# Tuning a nanobody against a DUF1540 domain-containing protein

The starting design is a 122-residue nanobody with no reliably predicted position on its target, a DUF1540 domain-containing protein. Every structure and binding effect here is computed, and none comes from an experiment.

Target: MKNNNLNCAATNCAYNTSGYCYAGSIKVDGMQATTTENTYCASFEDKYTSGITSRSNETNQVDTDNIHCEAVKCKYNKNELCKAEKVHINERNASCETFEMK

Starting nanobody: EVQLLESGGGEVQPGGSLRLSCAASGSISLGGFVSWYRQAPGKQREWVSTIDPRSTLEYAESVKGRFTISRDNAKNTLYLQMSSLRAEDTAVYYCARPSGPGVEDEGFVDYWGQGTLVTVKP

The two are predicted to dock like this:
Amino acid sequence: MKNNNLNCAATNCAYNTSGYCYAGSIKVDGMQATTTENTYCASFEDKYTSGITSRSNETNQVDTDNIHCEAVKCKYNKNELCKAEKVHINERNASCETFEMK
Amino acid sequence: EVQLLESGGGEVQPGGSLRLSCAASGSISLGGFVSWYRQAPGKQREWVSTIDPRSTLEYAESVKGRFTISRDNAKNTLYLQMSSLRAEDTAVYYCARPSGPGVEDEGFVDYWGQGTLVTVKP
Repeated sequence: MKNNNLNCAATNCAYNTSGYCYAGSIKVDGMQATTTENTYCASFEDKYTSGITSRSNETNQVDTDNIHCEAVKCKYNKNELCKAEKVHINERNASCETFEMK
Repeated sequence: EVQLLESGGGEVQPGGSLRLSCAASGSISLGGFVSWYRQAPGKQREWVSTIDPRSTLEYAESVKGRFTISRDNAKNTLYLQMSSLRAEDTAVYYCARPSGPGVEDEGFVDYWGQGTLVTVKP
């Protein structure tokens, strides 16, 4: 069974379709992050200003295996890869709600 | 190992203008949260301006109406247009890529440039 391992609430992102991300992979910034608010999905593209018009492609759907994360203080971060079972990106700032300090 | 590089600093008369640029190399994107900071001689580094991923602009009160932050995503380049310059604007100006929305807190800056000096002559 496949899970939806990545849920993104940033519906204003050009890669977001119904909470799924179709960016192929994402990068999460936050080398200094100690809370969710210090993290940011650097792959975010504002759909109203970006000029991205690509259709959602199932082969570009991002799951946790395609998350590259600089938030090295997060307990789920191993070698800048996310090992969480599920990841949530919030609407407010495209920040990682799954972040937890080691 | 410089990953952000500022340019455009120099000497200028009071009331003059300068445009600073910051180019990013490697994997650093300037399309998210990006900021300018400055450090005057003998003072702590202070936040100047930030542009967020939606191109919302924020400015320190001391520079509002005189400085304009902008970027060119195609060139991965950040700019600061400075106008109506005053002696108190003399500082080394730094390009910064924060960890995220903590825009005024230099403790949450992931990458700093080397700085470019702006001198406003008396």

Residues are numbered sequentially along each chain, without an antibody numbering scheme. Each variant is built on the best design so far, called the reference.

## F108Y

Relative to the starting design, F108Y in CDR3 makes the nanobody a better predicted binder, and it is kept. A defined pose appears, with Tyr108 resting against target Gln32, Thr34 and Asn38 and hydrogen bonding to Thr34. The added hydroxyl plausibly helps anchor the ring on this polar loop.

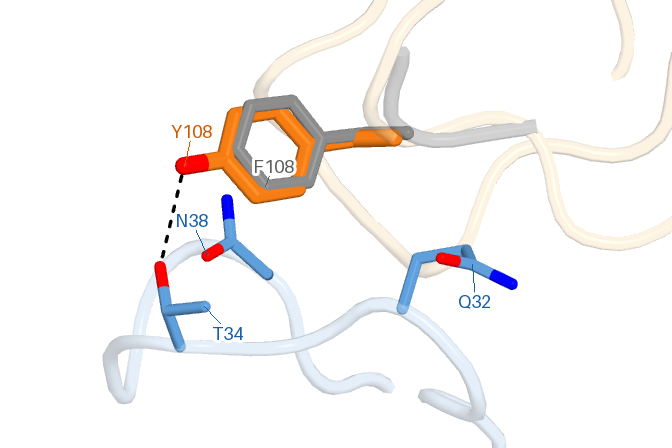
F108Y beside target Gln32, Thr34 and Asn38, with the old side chain gray, the new one orange and target residues blue. Only one of the repeated predictions is pictured each time, with dashes for its possible hydrogen bonds; the text follows the consensus of the predictions, so the two can differ.

## E104R

Judged against the reference, E104R in CDR3 confers improved predicted binding, so it is carried forward with F108Y. The charge flips from negative to positive, but neither side chain touches the target consistently, and the contacts do not explain the gain.

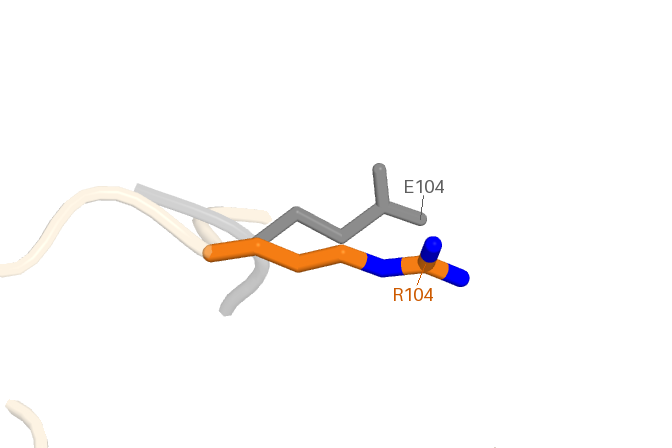
E104R, with no target residue near enough to draw.

## R54S

The R54S substitution in CDR2 is roughly neutral for predicted affinity, and the reference keeps Arg54. The arginine only grazes target Asn12, Phe44 and Asp46, while serine hydrogen bonds to Asp46. One short polar contact may be a fair trade for those loose ones.

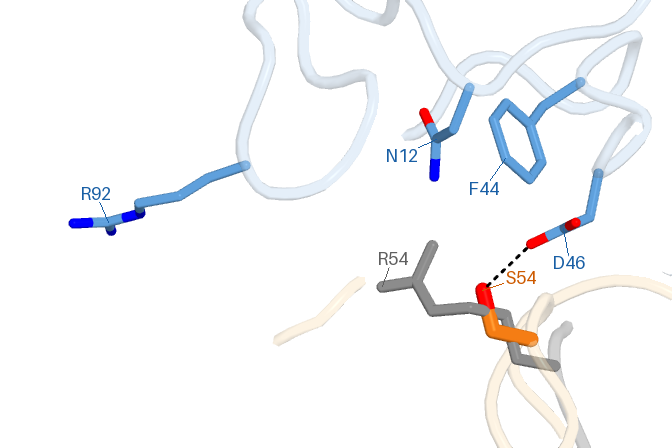
R54S with target Asn12, Phe44, Asp46 and Arg92.

## D110N

Compared with the reference, D110N in CDR3 makes a far poorer predicted binder. Asp110 hydrogen bonds to the backbone of target Gly30, Met31 and Gln32 and lies against Met31. Asparagine would remove the like-charge pairing with nearby target Glu70, yet the variant has no dependable pose. The carboxylate's strength as a hydrogen-bond acceptor probably outweighs that repulsion.

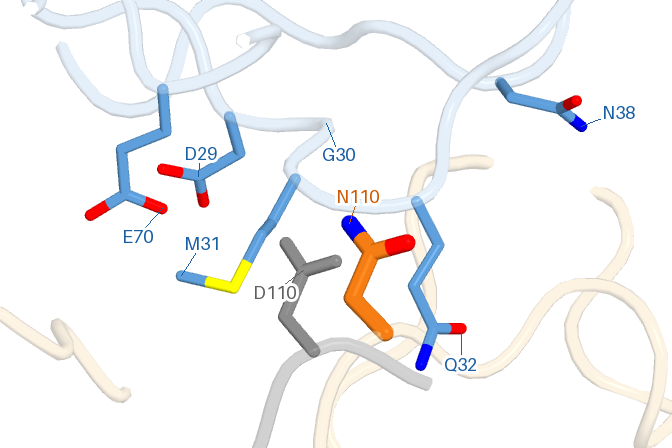
D110N with target Asp29, Gly30, Met31, Gln32, Asn38 and Glu70.

## G100Y

Against the reference, G100Y in CDR3 confers greatly diminished modelled binding. Gly100 skims target Glu37, Asn38, Thr39 and Tyr40, and with tyrosine the docking becomes uncertain. The binder loop likely passes too close to this stretch to accommodate a ring.

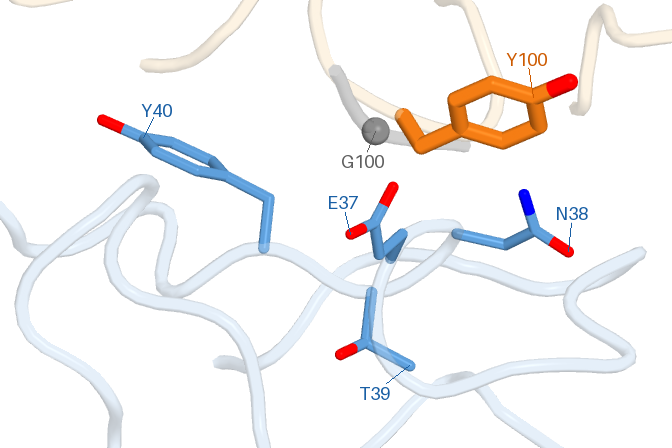
G100Y alongside target Glu37, Asn38, Thr39 and Tyr40.

## Y108E

The Y108E substitution sharply reduces predicted affinity. Tyrosine covers target Gln32, Thr34 and Asn38 and hydrogen bonds to Thr34, whereas glutamate leaves no well-defined complex. Glutamate can form hydrogen bonds too, so the missing ring or the added charge is the likelier problem.

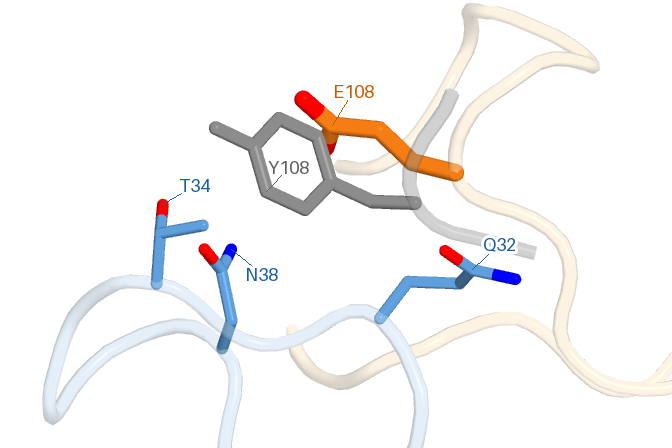
Y108E with target Gln32, Thr34 and Asn38.

## Y108F

Relative to the reference, reverting with Y108F makes a poorer predicted binder, so Tyr108 stays. With Arg104 now in the binder, the phenylalanine version does hold a pose. Its ring still meets target Gln32 and Asn38, but both the packing and the hydrogen bond at Thr34 are gone. The loss is smaller than with glutamate, suggesting that ring and hydroxyl each contribute.

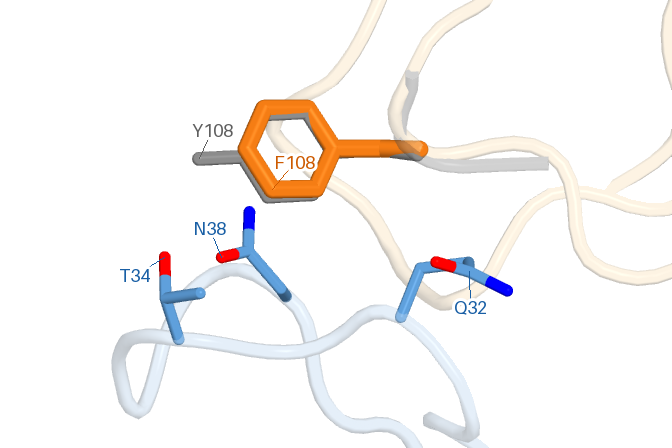
Y108F next to target Gln32, Thr34 and Asn38.

## S99Y

Judged against the reference, S99Y in CDR3 confers much weaker computed binding. Ser99 nestles against target Gly30 and Asn38 and hydrogen bonds to the Gln32 backbone. With tyrosine, the nanobody cannot be placed reliably, probably because the ring is too large for the space serine fills.

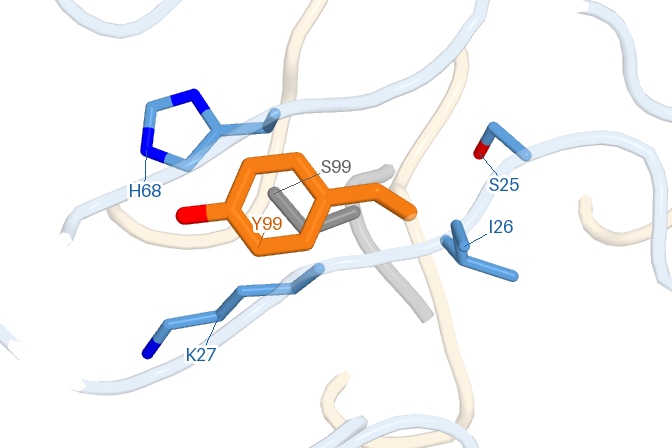
S99Y, with the old binder laid onto the new pose and target Ser25, Ile26, Lys27 and His68 drawn.

## D110G

The D110G substitution greatly reduces expected affinity. Glycine has no side chain to take over aspartate's hydrogen bonds to the target backbone from Gly30 to Gln32, and no convincing pose remains. Again, removing the charge near target Glu70 does not compensate.

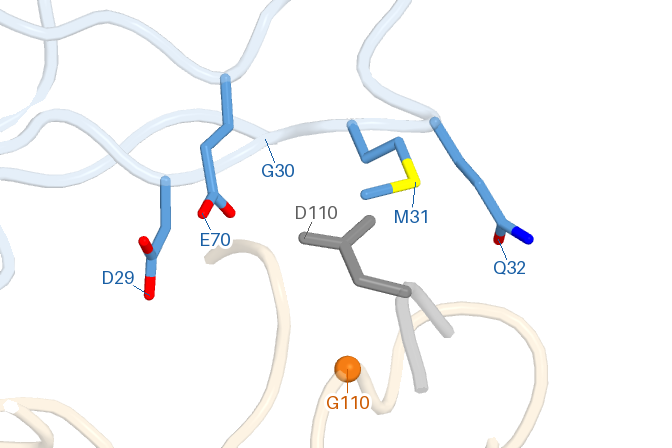
D110G with target Asp29, Gly30, Met31, Gln32 and Glu70.

## P101I

Relative to the reference, P101I in CDR3 gives an about equivalent predicted binder, and Pro101 is retained. Proline leans on target Asn93, while isoleucine lies against Glu37 and forms a backbone-to-backbone hydrogen bond with it. Elsewhere, binder Arg54 gains a hydrogen bond to the target Arg92 backbone, and binder Ser99 gains one to the Met31 backbone along with packing against Gln32. These extra contacts bring no clear net benefit.

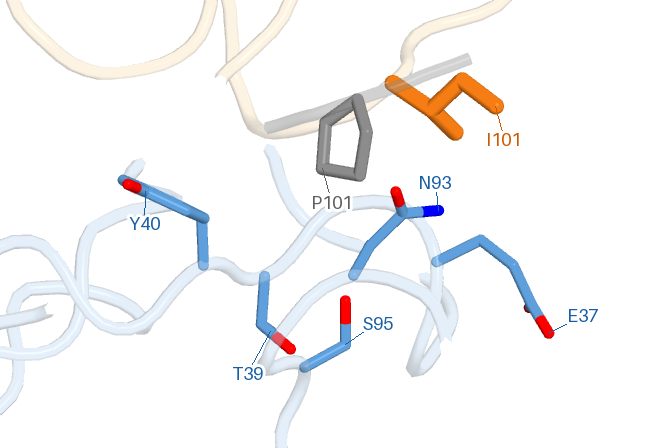
P101I with target Glu37, Thr39, Tyr40, Asn93 and Ser95.

## Y111E

Set against the reference, Y111E in CDR3 confers severely diminished predicted binding. Tyr111 sits against target Met31 and hydrogen bonds to Glu70, and with glutamate the pose becomes unreliable. A likely reason is that glutamate covers the methionine poorly and brings a negative charge toward Glu70.

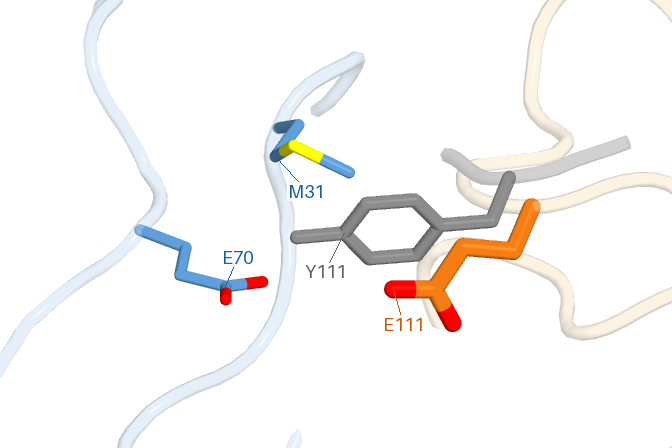
Y111E beside target Met31 and Glu70.

## G100L

The G100L substitution strongly reduces modelled affinity. Glycine's light contact with target Glu37 through Tyr40 gives way to an uncertain placement, as it does with tyrosine. Aliphatic and aromatic bulk fare alike, which points to limited room or a backbone shape that favors glycine.

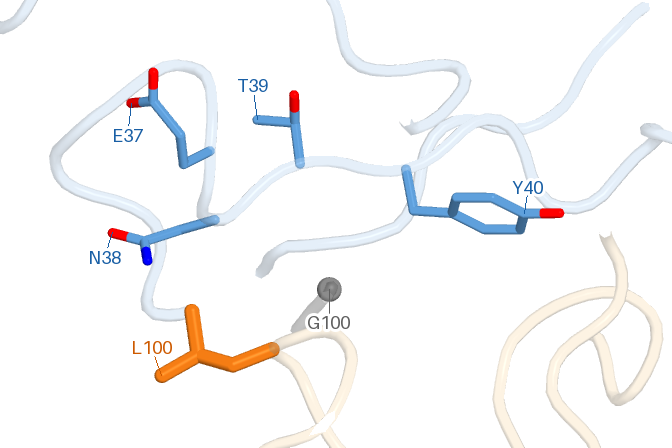
G100L with target Glu37, Asn38, Thr39 and Tyr40.

## G32I

Compared with the reference, G32I in CDR1 makes a much poorer predicted binder. Binder Gly32 just brushes target Tyr40, yet isoleucine leaves the complex poorly defined. A branched side chain may crowd Tyr40 or reshape CDR1. A faint contact is evidently no guarantee of space to fill.

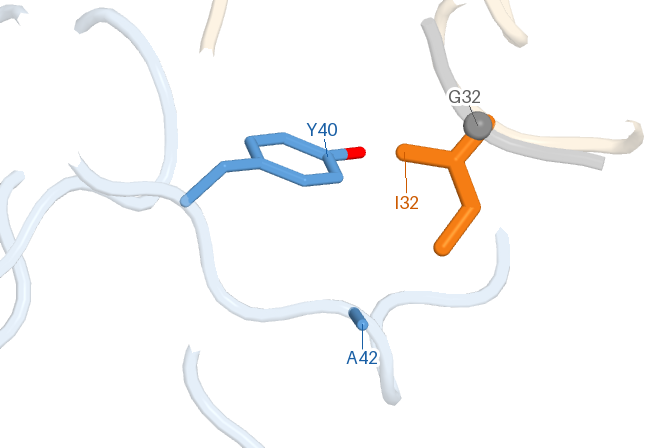
G32I near target Tyr40 and Ala42.

## D110S

Judged against the reference, D110S confers far weaker predicted binding. Aspartate's hold on target Gly30, Met31 and Gln32 is replaced by no trustworthy pose. Serine's short, neutral side chain appears unable to stand in, and together with asparagine and glycine it suggests that the carboxylate itself matters.

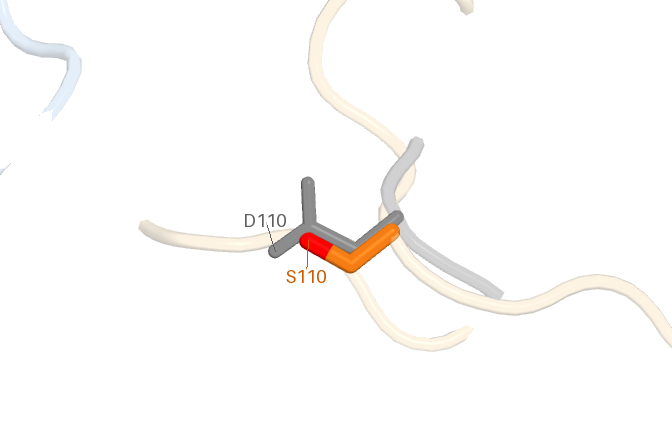
D110S, with the old binder laid onto the new pose and no target residue close enough to draw.

## G102T

The G102T substitution in CDR3 enhances predicted affinity and joins the reference. Gly102 has no consistent contact with the target. Thr102 pairs backbone to backbone with target Glu37, also hydrogen bonds to that backbone through its side chain, and hydrogen bonds to Asn38. Threonine's hydroxyl and more restricted backbone plausibly help fasten the two loops together.

Binder Ser99 adjusts as well, gaining a hydrogen bond to the target Asn38 backbone while giving up its packing on Asn38 and its bond to the Gln32 backbone.

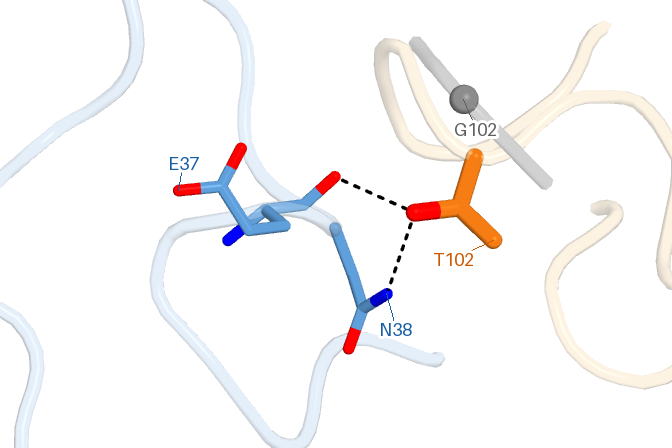
G102T beside target Glu37 and Asn38.

## S99N

Relative to the updated reference, S99N makes a far poorer predicted binder, so Ser99 stays. Serine touches target Gly30 and hydrogen bonds to the Asn38 backbone, while the asparagine variant has no clear docking position. Asparagine and tyrosine can both hydrogen bond, so their greater size is the likely shared problem.

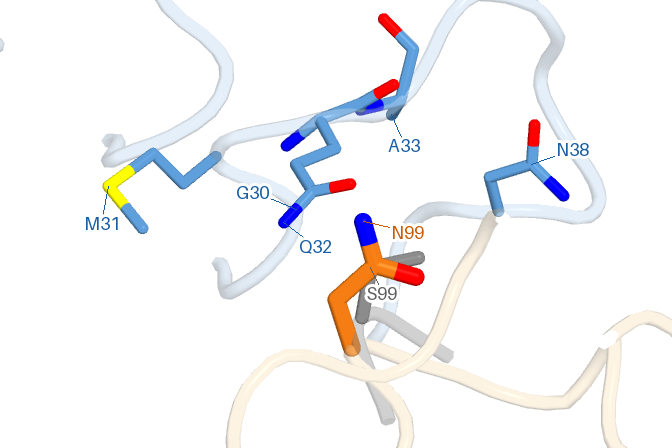
S99N with target Gly30, Met31, Gln32, Ala33 and Asn38.

## F108Y/E104R/G102T

The best design overall carries F108Y/E104R/G102T. It is predicted to bind far better than the start, although confidence in its interface is only moderate.

Final nanobody: EVQLLESGGGEVQPGGSLRLSCAASGSISLGGFVSWYRQAPGKQREWVSTIDPRSTLEYAESVKGRFTISRDNAKNTLYLQMSSLRAEDTAVYYCARPSGPTVRDEGYVDYWGQGTLVTVKP

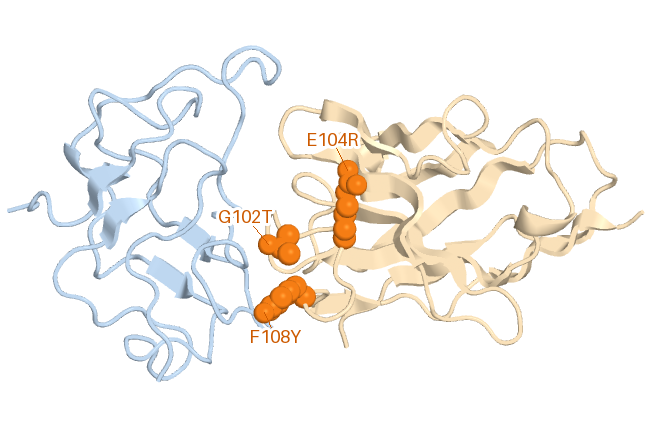
The whole final complex, with the target pale blue, the binder pale orange and the F108Y/E104R/G102T side chains as orange spheres.

## What this target wants from a binder

The predictions favor a CDR3 that follows the target's loop from Gly30 to Asn38 and hydrogen bonds to its backbone. That means aspartate at binder position 110, a small serine at 99 and threonine at 102. Tyrosine suits 108, where it combines packing with a bond to target Thr34, and 111, where it covers Met31. Arginine is preferred to glutamate at 104, for reasons the contacts do not reveal.

Around this core in the final model, binder Arg97 forms salt bridges with target Asp29 and Glu70, despite lying near Lys27. Binder Phe33 rests on target Tyr40 and Asn93, and binder Pro53 on Tyr40 and Phe44. No variant tests these three binder positions. Binder Arg54 ends up in a salt bridge with target Asp46, and binder Pro101 touches Glu37 and Asn93, though serine and isoleucine respectively do about as well before G102T is added.

The predictions disfavor bulky replacements for binder Gly32 and Gly100, larger side chains at 99, glutamate in place of Tyr108 or Tyr111, and removing the Asp110 carboxylate, however awkward it looks beside target Glu70.